The target is the chi subunit of DNA polymerase III, the enzyme that copies bacterial chromosomes, here from a Candidatus Competibacteraceae bacterium. The binder is a 122-residue nanobody.

Target sequence: MPDHKENGRALLACRLADKAYRLGHTVYLFTASEPQAMALDDLLWTFRQDSFVPHERYPIASEDGSPVLIGTAPPVEVNAQVLINCTEALPAGFEHYERIVELVDSKTEVLAKSRERFRQYRDQGFAPETHKL

Starting nanobody: QVQLVESGGGSVQPGESLRLSCQASGRISDFNYVAWYRQAPGKQRELVARIFPSGSTAYGDSAWGRFTISRDNTRNTVYLQMTSLNVEDTAVYYCNGSRPPPGTRVGYTYYWGRGTQVTVSS

Modelled complex:
Amino acid sequence: MPDHKENGRALLACRLADKAYRLGHTVYLFTASEPQAMALDDLLWTFRQDSFVPHERYPIASEDGSPVLIGTAPPVEVNAQVLINCTEALPAGFEHYERIVELVDSKTEVLAKSRERFRQYRDQGFAPETHKL
Amino acid sequence: QVQLVESGGGSVQPGESLRLSCQASGRISDFNYVAWYRQAPGKQRELVARIFPSGSTAYGDSAWGRFTISRDNTRNTVYLQMTSLNVEDTAVYYCNGSRPPPGTRVGYTYYWGRGTQVTVSS
């Protein structure tokens, strides 16, 4: 059952995906579960009155796919320019992405996990774009 | 078969400069990134620099401010310009890259060169 923090995460993720798409970038929205992926897929159609973000669920049938992909597959499997991490895990294969966007919960225990994740990003030369929920 | 071949390593004195080259047998523009890693004796392999197709770059902590990664698609080569070298930069430097299988947005293959030795000693 989604809660208020998960709804806020979904809306922020949609806004960031839209922004990246409008800048001409391909996006992977990495989600923790199929229900989360489905919710984002649905929300991308409706989150703004004028939203026209082409998107689809990963895996894709066509060789190109939509510029915004949504899934639970490890990011190492998905070729895109921007990774939006909608999970609390370190995304396997993050080093392939030119930009990493983190959605960080302010709870103390989640912040501790985020610090280790950010250390690993820094070891690989990344400074993720961080957005607090 | 795609290969990455490093060159330009050697012995230098502290404070000197070196430029490393990484040449691909396939098109370097097909790589999702090309990077330099290094491994000093007794240490773990660490990122030195990474470059993406857009020209965006990332640097490891040890390289920041002293090393520059660049890319020449015409020569099919990625360079690492190293300046202000010190003894702690002594390591084997590896070229690394990642590219998707042809015709797909699914997966990546990692490629590693054999490495080139850089030795900084007085």

The site on the target takes in the Ile60–Pro67 loop and the stretches Val76–Ala80, Glu95–Glu98 and Asp123–Phe126. Numbering runs sequentially along each chain rather than following an antibody scheme, and every mutation is in the nanobody.

All structures here are computed, and every verdict on binding comes from those models rather than from measurement. Each mutant is built on the running best and compared with it, beginning with the starting nanobody.

## Mutant 1: Three serines

Problem: CDR2's Ser54 and Ser56 hydrogen-bond to target Glu98, and CDR3's Ser98 to target His96. Is the predicted effect of Ser54→Asn, Ser56→Arg and Ser98→His on affinity positive, negative or null?

Solution: Strongly negative, most likely. The model finds no reliable pose. Larger side chains may crowd these close polar contacts, though no single mutation can be blamed.

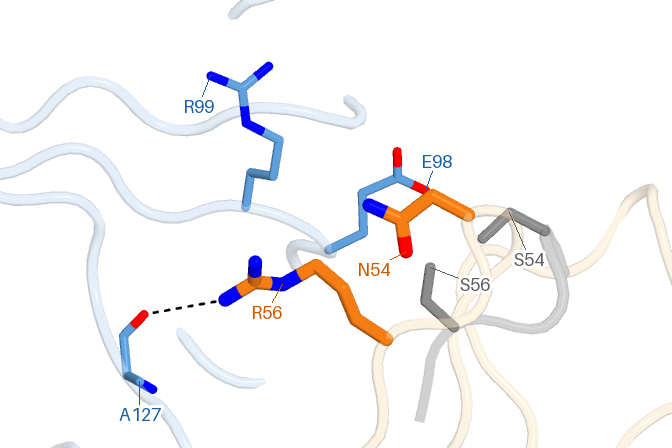
Ser56→Arg and Ser54→Asn near target Glu98, Arg99 and Ala127, with old side chains gray, new ones orange and target residues blue. Dashes in these pictures mark polar contacts in a single prediction; some don't hold up in repeat predictions, and the text doesn't count them.

## Mutant 2: Positions 52, 100 and 110

Problem: CDR2's Phe52 rests against target Tyr97, Glu98 and Phe126. In CDR3, Pro100 grazes target Asn79, and Tyr110 hydrogen-bonds to target Glu95 and His96. Is predicted binding worse or better with Phe52→Thr, Pro100→Thr and Tyr110→His?

Solution: Much worse, with no convincing complex. One plausible cause is that threonine cannot cover the surface Phe52's ring does.

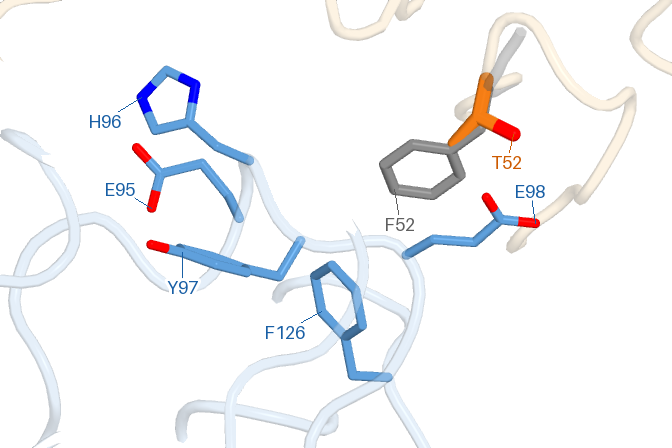
Phe52→Thr, overlaid on the earlier pose, beside target Glu95–Glu98 and Phe126.

## Mutant 3: Along CDR3

Problem: Gly103 brushes target Glu63, while Arg105 lies against target Leu69 and Asn79 and hydrogen-bonds to the Ser66 and Asn79 backbone. Tyr110 engages target Glu95 and His96. Are Gly103→Tyr, Arg105→Leu and Tyr110→Ser predicted to disrupt association?

Solution: Yes, severely, and the pose becomes uncertain. Leucine cannot make arginine's side-chain hydrogen bonds, which may be part of the reason.

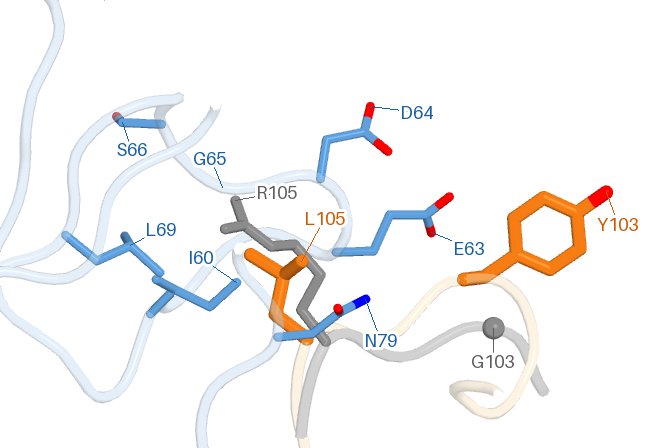
Arg105→Leu and Gly103→Tyr near target Glu63, Ser66, Leu69 and Asn79.

## Mutant 4: Positions 32, 50 and 54

Problem: CDR1's Asn32 lightly touches target Asn79 and His96. In CDR2, Arg50 hydrogen-bonds to target Gln124, and Ser54 to target Glu98. Do Asn32→Asp, Arg50→Tyr and Ser54→Lys improve modelled recognition?

Solution: No, it worsens sharply, leaving no dependable pose. Replacing two hydrogen-bonding residues at once may cost too much, even with lysine offering target Glu98 an opposite charge.

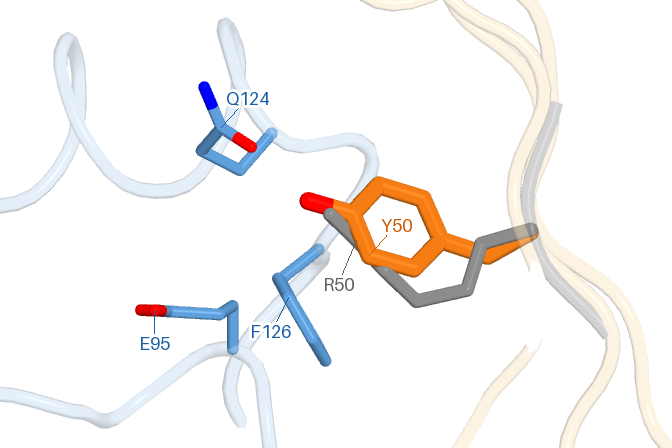
Arg50→Tyr, overlaid on the earlier pose, near target Glu95, Gln124 and Phe126.

## Mutant 5: The hydroxyl at 108

Problem: CDR3's Tyr108 sits against target Val76 and His96. Is Tyr108→Phe expected to strengthen the nanobody's hold?

Solution: No, predicted binding stays roughly level, and the mutation is set aside. Phenylalanine keeps those contacts and adds target Val78 and Asn79. The hydroxyl appears dispensable.

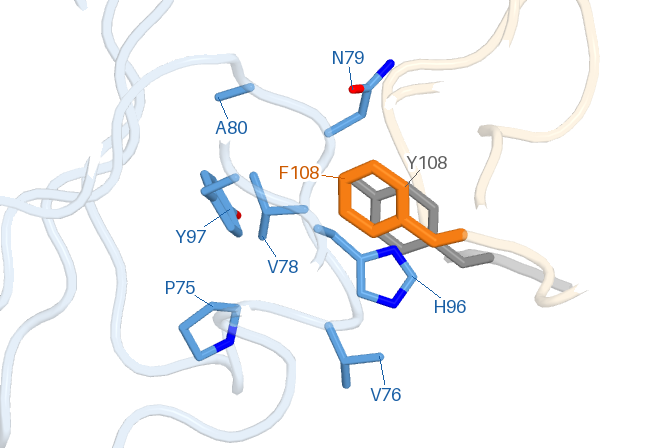
Tyr108→Phe among target Val76, Val78, Asn79 and His96.

## Mutant 6: Positions 56, 58 and 108

Problem: Ser56 hydrogen-bonds to target Glu98, CDR2's Ala58 touches target Gly125, and Tyr108 meets target Val76 and His96. Could you say whether Ser56→Ile, Ala58→Leu and Tyr108→Phe favor predicted binding?

Solution: Yes, and this becomes the running best. Ile56 loses the hydrogen bond but still leans on Glu98, Leu58 extends to target Phe126, and Phe108 again adds target Val78 and Asn79. Since Phe108 alone is neutral, added nonpolar packing from CDR2 is the likelier explanation.

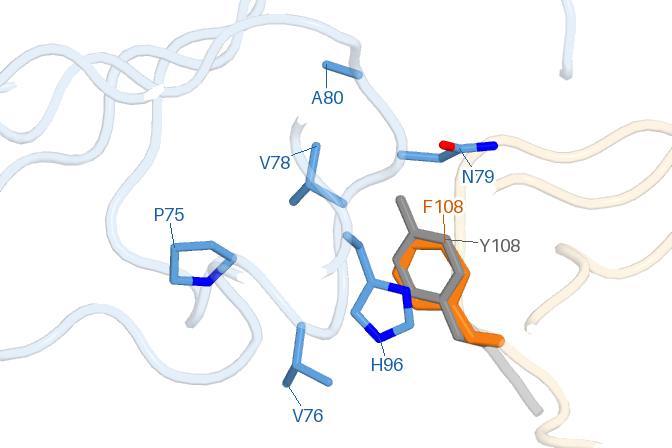
Tyr108→Phe in this combination, beside target Val76, Val78, Asn79 and His96.

## Mutant 7: Positions 101, 104 and 110

Problem: In CDR3, Pro101 has no lasting target contact, Thr104 skims target Glu63 and Asn79, and Tyr110 hydrogen-bonds to target His96. How do Pro101→Arg, Thr104→Arg and Tyr110→Ser rate for predicted affinity?

Solution: Positive, most likely, and all three join the running best. Arg104 settles against Glu63, while Arg101 and Ser110 make no persistent contact. Arg105 gains target Ile60, and Phe108 trades packing on target Val76 and Val78 for a backbone hydrogen bond to Val76. Positive charge may suit the acidic loop around Glu63, but the credit cannot be divided.

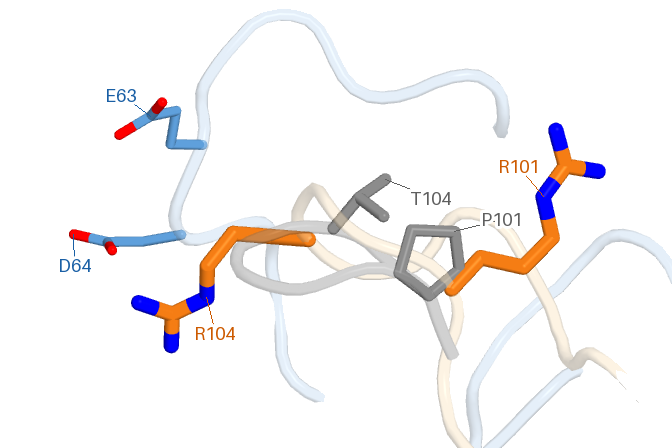
Thr104→Arg and Pro101→Arg, shown with target Glu63 and Asp64.

## Mutant 8: Positions 33, 52 and 104

Problem: CDR1's Tyr33 lies on target Glu95 and His96, Phe52 on target Tyr97, Glu98 and Phe126, and Arg104 on target Glu63. Is modelled binding better or worse with Tyr33→Trp, Phe52→Leu and Arg104→Ser?

Solution: Far worse, with no trustworthy pose. Tryptophan may be too bulky or leucine too small, and serine lacks arginine's reach.

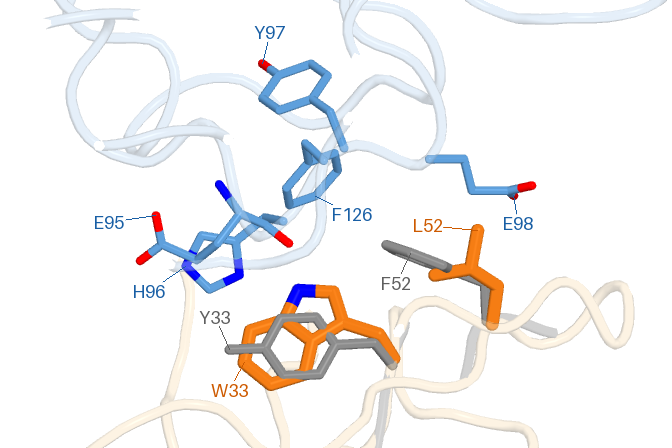
Tyr33→Trp and Phe52→Leu, overlaid on the earlier pose, near target Glu95–Glu98 and Phe126.

## Mutant 9: The side chain at 105

Problem: Arg105 stretches across target Thr26, Ile60 and Leu69 and hydrogen-bonds to the target backbone at Ser66 and Asn79. Does Arg105→Gly disrupt predicted association?

Solution: Yes, it does. Those contacts give way to a backbone hydrogen bond with target Tyr58. Arginine probably serves twice over, packing with its long stem and donating hydrogen bonds from its tip.

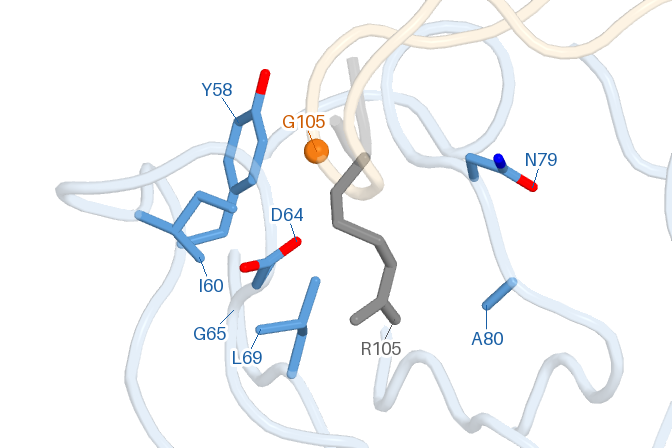
Arg105→Gly near target Tyr58, Ile60, Leu69 and Asn79.

## Mutant 10: Alanine at 32

Problem: In the running best, Asn32 hydrogen-bonds to the backbone of target His96. Does Asn32→Ala improve predicted recognition?

Solution: No, it is essentially unaffected, so Asn32 stays. Alanine only brushes His96, while Pro100 gains packing on target Asn79. Either the hydrogen bond matters little or shifts elsewhere compensate.

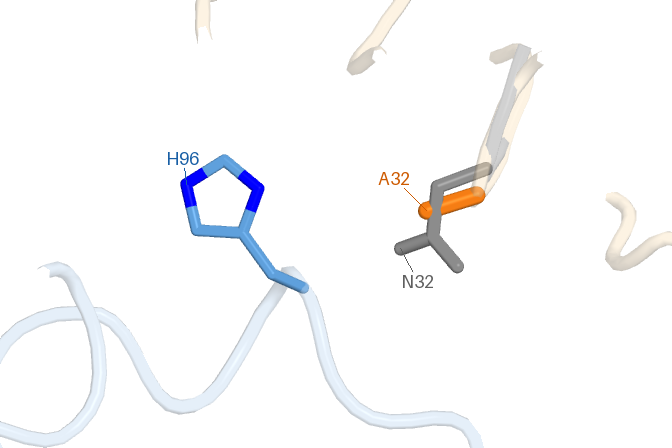
Asn32→Ala beside target His96.

## Mutant 11: Positions 33, 98 and 107

Problem: Tyr33 contacts target Glu95 and His96, Ser98 hydrogen-bonds to His96, and CDR3's Gly107 pairs its backbone with target Glu77. Do Tyr33→Phe, Ser98→Pro and Gly107→Met strengthen the modelled hold?

Solution: No, it gets much weaker. Phe33 keeps its contacts, but Pro98 touches His96 without a hydrogen bond and Met107 loses Glu77. Arg104 and Arg105 also shed packing, which suggests a change in CDR3's shape.

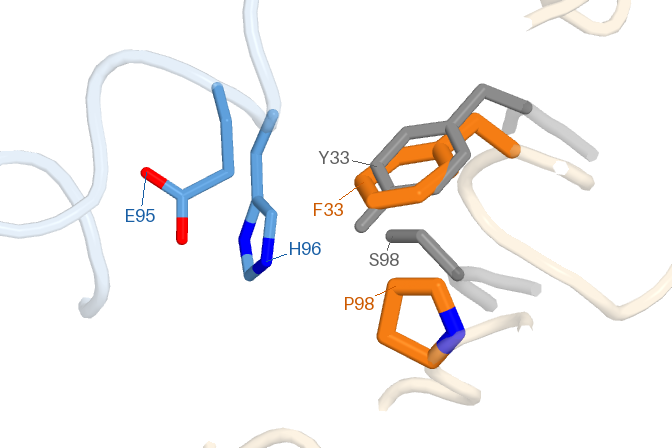
Tyr33→Phe and Ser98→Pro beside target Glu95 and His96.

## Mutant 12: Tyrosine at 32

Problem: Asn32 still hydrogen-bonds to target His96's backbone. Would Asn32→Tyr be a favorable change for predicted binding?

Solution: No, it is very unfavorable. The ring packs against target His96 and Glu98, without the hydrogen bond. Alanine gives up that bond harmlessly, so bulk is the likelier problem.

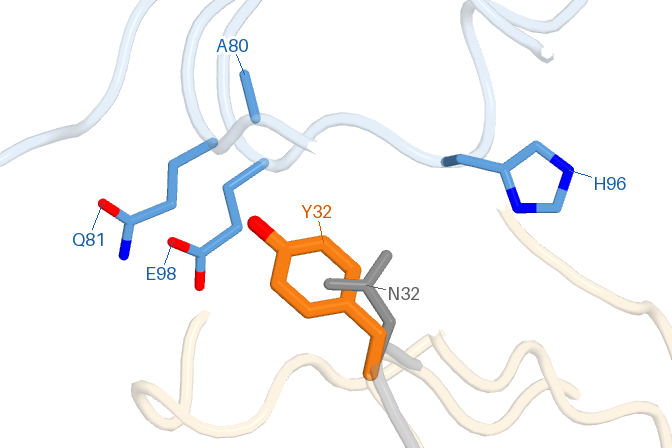
Asn32→Tyr near target Ala80, Gln81, His96 and Glu98.

## Mutant 13: Positions 58, 59 and 100

Problem: Leu58 covers target Gly125 and Phe126, its neighbor Tyr59 grazes Gly125, and Pro100 grazes target Asn79. Are Leu58→Val, Tyr59→Ser and Pro100→His positive, negative or null for computed affinity?

Solution: Strongly negative, most likely. Val58 no longer reaches Phe126, and Ser59 remains peripheral. His100 packs against Asn79, but Arg105 loses target Ile60 and Phe108 its backbone bond to target Val76. Both loops may contribute to the drop.

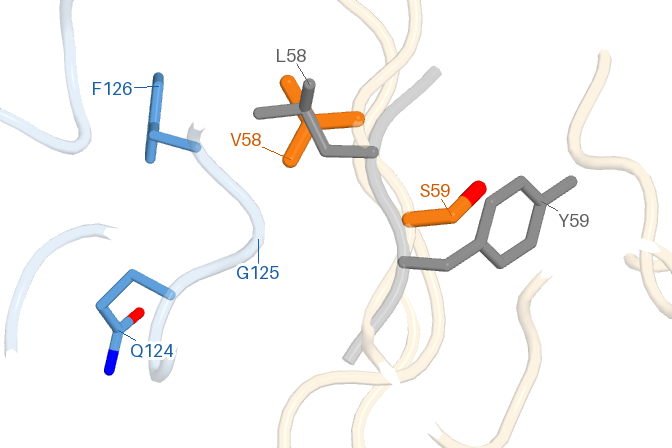
Leu58→Val and Tyr59→Ser near target Gln124, Gly125 and Phe126.

## Mutant 14: The proline at 53

Problem: CDR2's Pro53 makes no sustained contact with the target. Is predicted binding worse or better with Pro53→Ser?

Solution: Better, giving a new running best. Serine makes no lasting contact either, and Arg50 loses its bond to target Gln124's backbone, so the contacts do not explain the gain. Removing proline's constraint may help the loop settle.

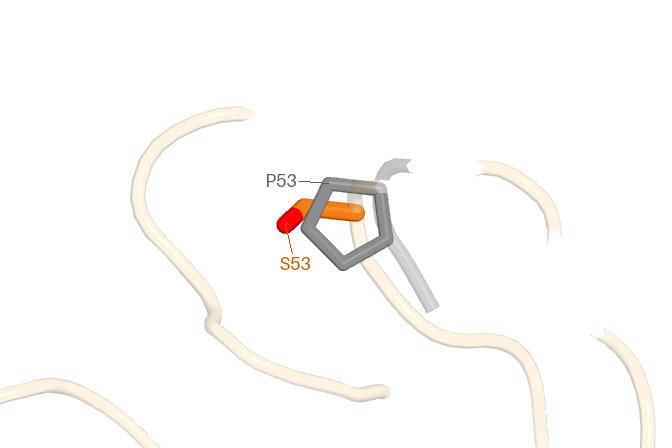
Pro53→Ser, with no target residue near enough to draw.

## Mutant 15: Positions 56, 101 and 104

Problem: Ile56 leans on target Glu98, Arg101 has no stable partner, and Arg104 now touches target Ile60 and Glu63. Do the reversions Ile56→Ser, Arg101→Pro and Arg104→Thr disrupt modelled association?

Solution: Yes, badly. Ser56 recovers its hydrogen bond to Glu98 and Thr104 makes a backbone one with target Asn79, but position 104 loses Ile60 and Glu63. The lost packing and positive charge seem to outweigh the added hydrogen bonds.

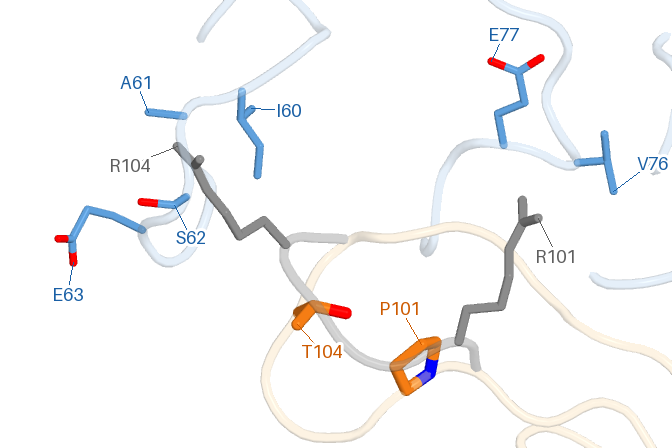
Arg104→Thr and Arg101→Pro near target Ile60–Glu63, Val76 and Glu77.

## Mutant 16: Positions 52, 58 and 104

Problem: Phe52 now contacts target His96, Tyr97, Glu98 and Phe126. Leu58 meets target Gly125 and Phe126, and Arg104 target Ile60 and Glu63. Are Phe52→Leu, Leu58→Gln and Arg104→Ile expected to improve recognition?

Solution: No, predicted recognition falls steeply, and no clear pose emerges. Removing an aromatic ring, a nonpolar contact and a charge together leaves the cause open.

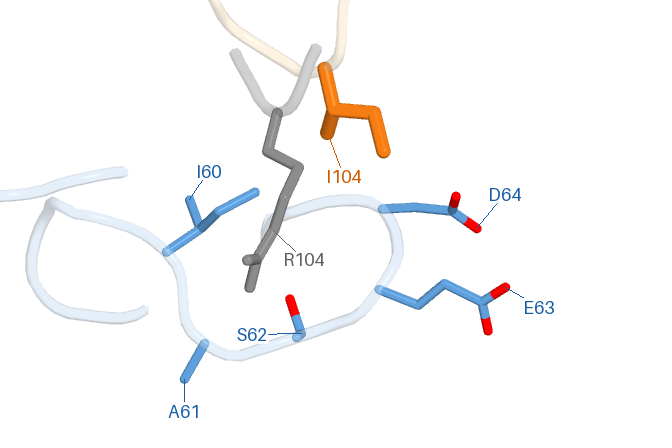
Arg104→Ile beside target residues Ile60–Asp64.

## Mutant 17: Isoleucine at 54

Problem: Ser54 hydrogen-bonds to target Glu98. Does Ser54→Ile strengthen the predicted hold?

Solution: No, it weakens greatly, and the model cannot place the nanobody reliably. Unlike position 56, this spot seems to need a small hydrogen-bond donor, consistent with the mutants carrying asparagine or lysine here.

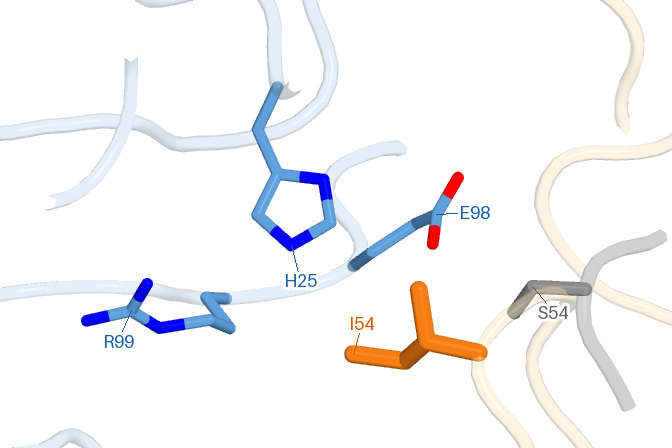
Ser54→Ile near target His25, Glu98 and Arg99.

## Mutant 18: Serine at 52

Problem: Phe52 spans target His96, Tyr97, Glu98 and Phe126. May I ask whether Phe52→Ser favors predicted binding?

Solution: No, it is highly unfavorable. Serine keeps only Glu98, and the nanobody's Tyr37, Leu47 and Arg50 lose their contacts with target Gln124, despite new hydrogen bonds elsewhere. The ring probably anchors the pose, which fits the threonine and leucine mutants too.

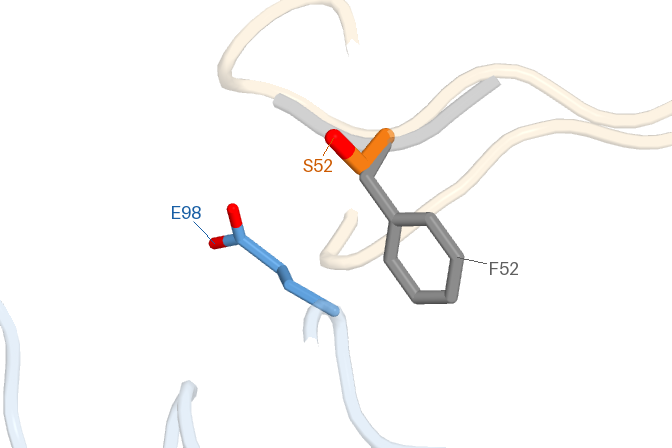
Phe52→Ser beside target Glu98, with the previous nanobody overlaid on the new pose.

## What the target wants

The overall best is mutant 14, with a confidently modelled interface and far better predicted binding than the start. It carries Pro53→Ser, Ser56→Ile, Ala58→Leu, Pro101→Arg, Thr104→Arg, Tyr108→Phe and Tyr110→Ser.

Final nanobody: QVQLVESGGGSVQPGESLRLSCQASGRISDFNYVAWYRQAPGKQRELVARIFSSGITLYGDSAWGRFTISRDNTRNTVYLQMTSLNVEDTAVYYCNGSRPRPGRRVGFTSYWGRGTQVTVSS

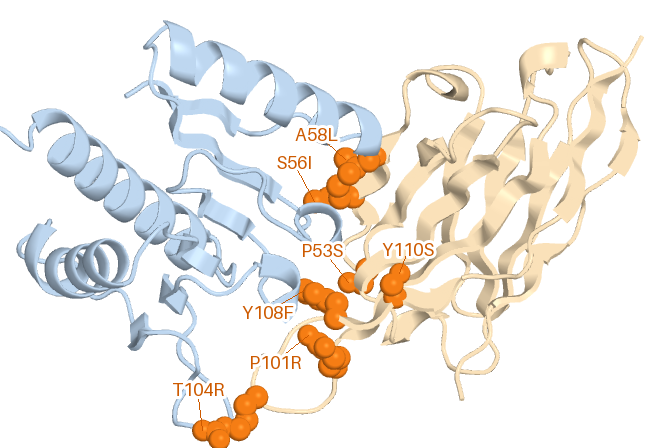
The final complex, with the target pale blue, the nanobody pale orange and side chains that differ from the start as orange spheres.

Single mutations give the clearest guidance. The predictions favor an aromatic Phe52 over target His96–Glu98 and Phe126, a small polar Ser54 bonding to target Glu98, and a long Arg105 reaching target Ile60, Leu69 and the nearby backbone. They also prefer serine to proline at 53, for unclear reasons.

Combined mutations suggest nonpolar side chains at 56 and 58, against target Glu98 and Phe126, and arginine at 104 beside target Glu63. Either phenylalanine or tyrosine serves at 108. The best model also keeps Tyr33 and Ser98 on target His96, Gly107 paired with target Glu77, and Tyr37, Leu47 and Arg50 around target Gln124, though none is tested alone.

The predictions argue against bulk at 32 or 54 and against shrinking 52 or 105, and they give no reason to trade broad packing for extra hydrogen bonds.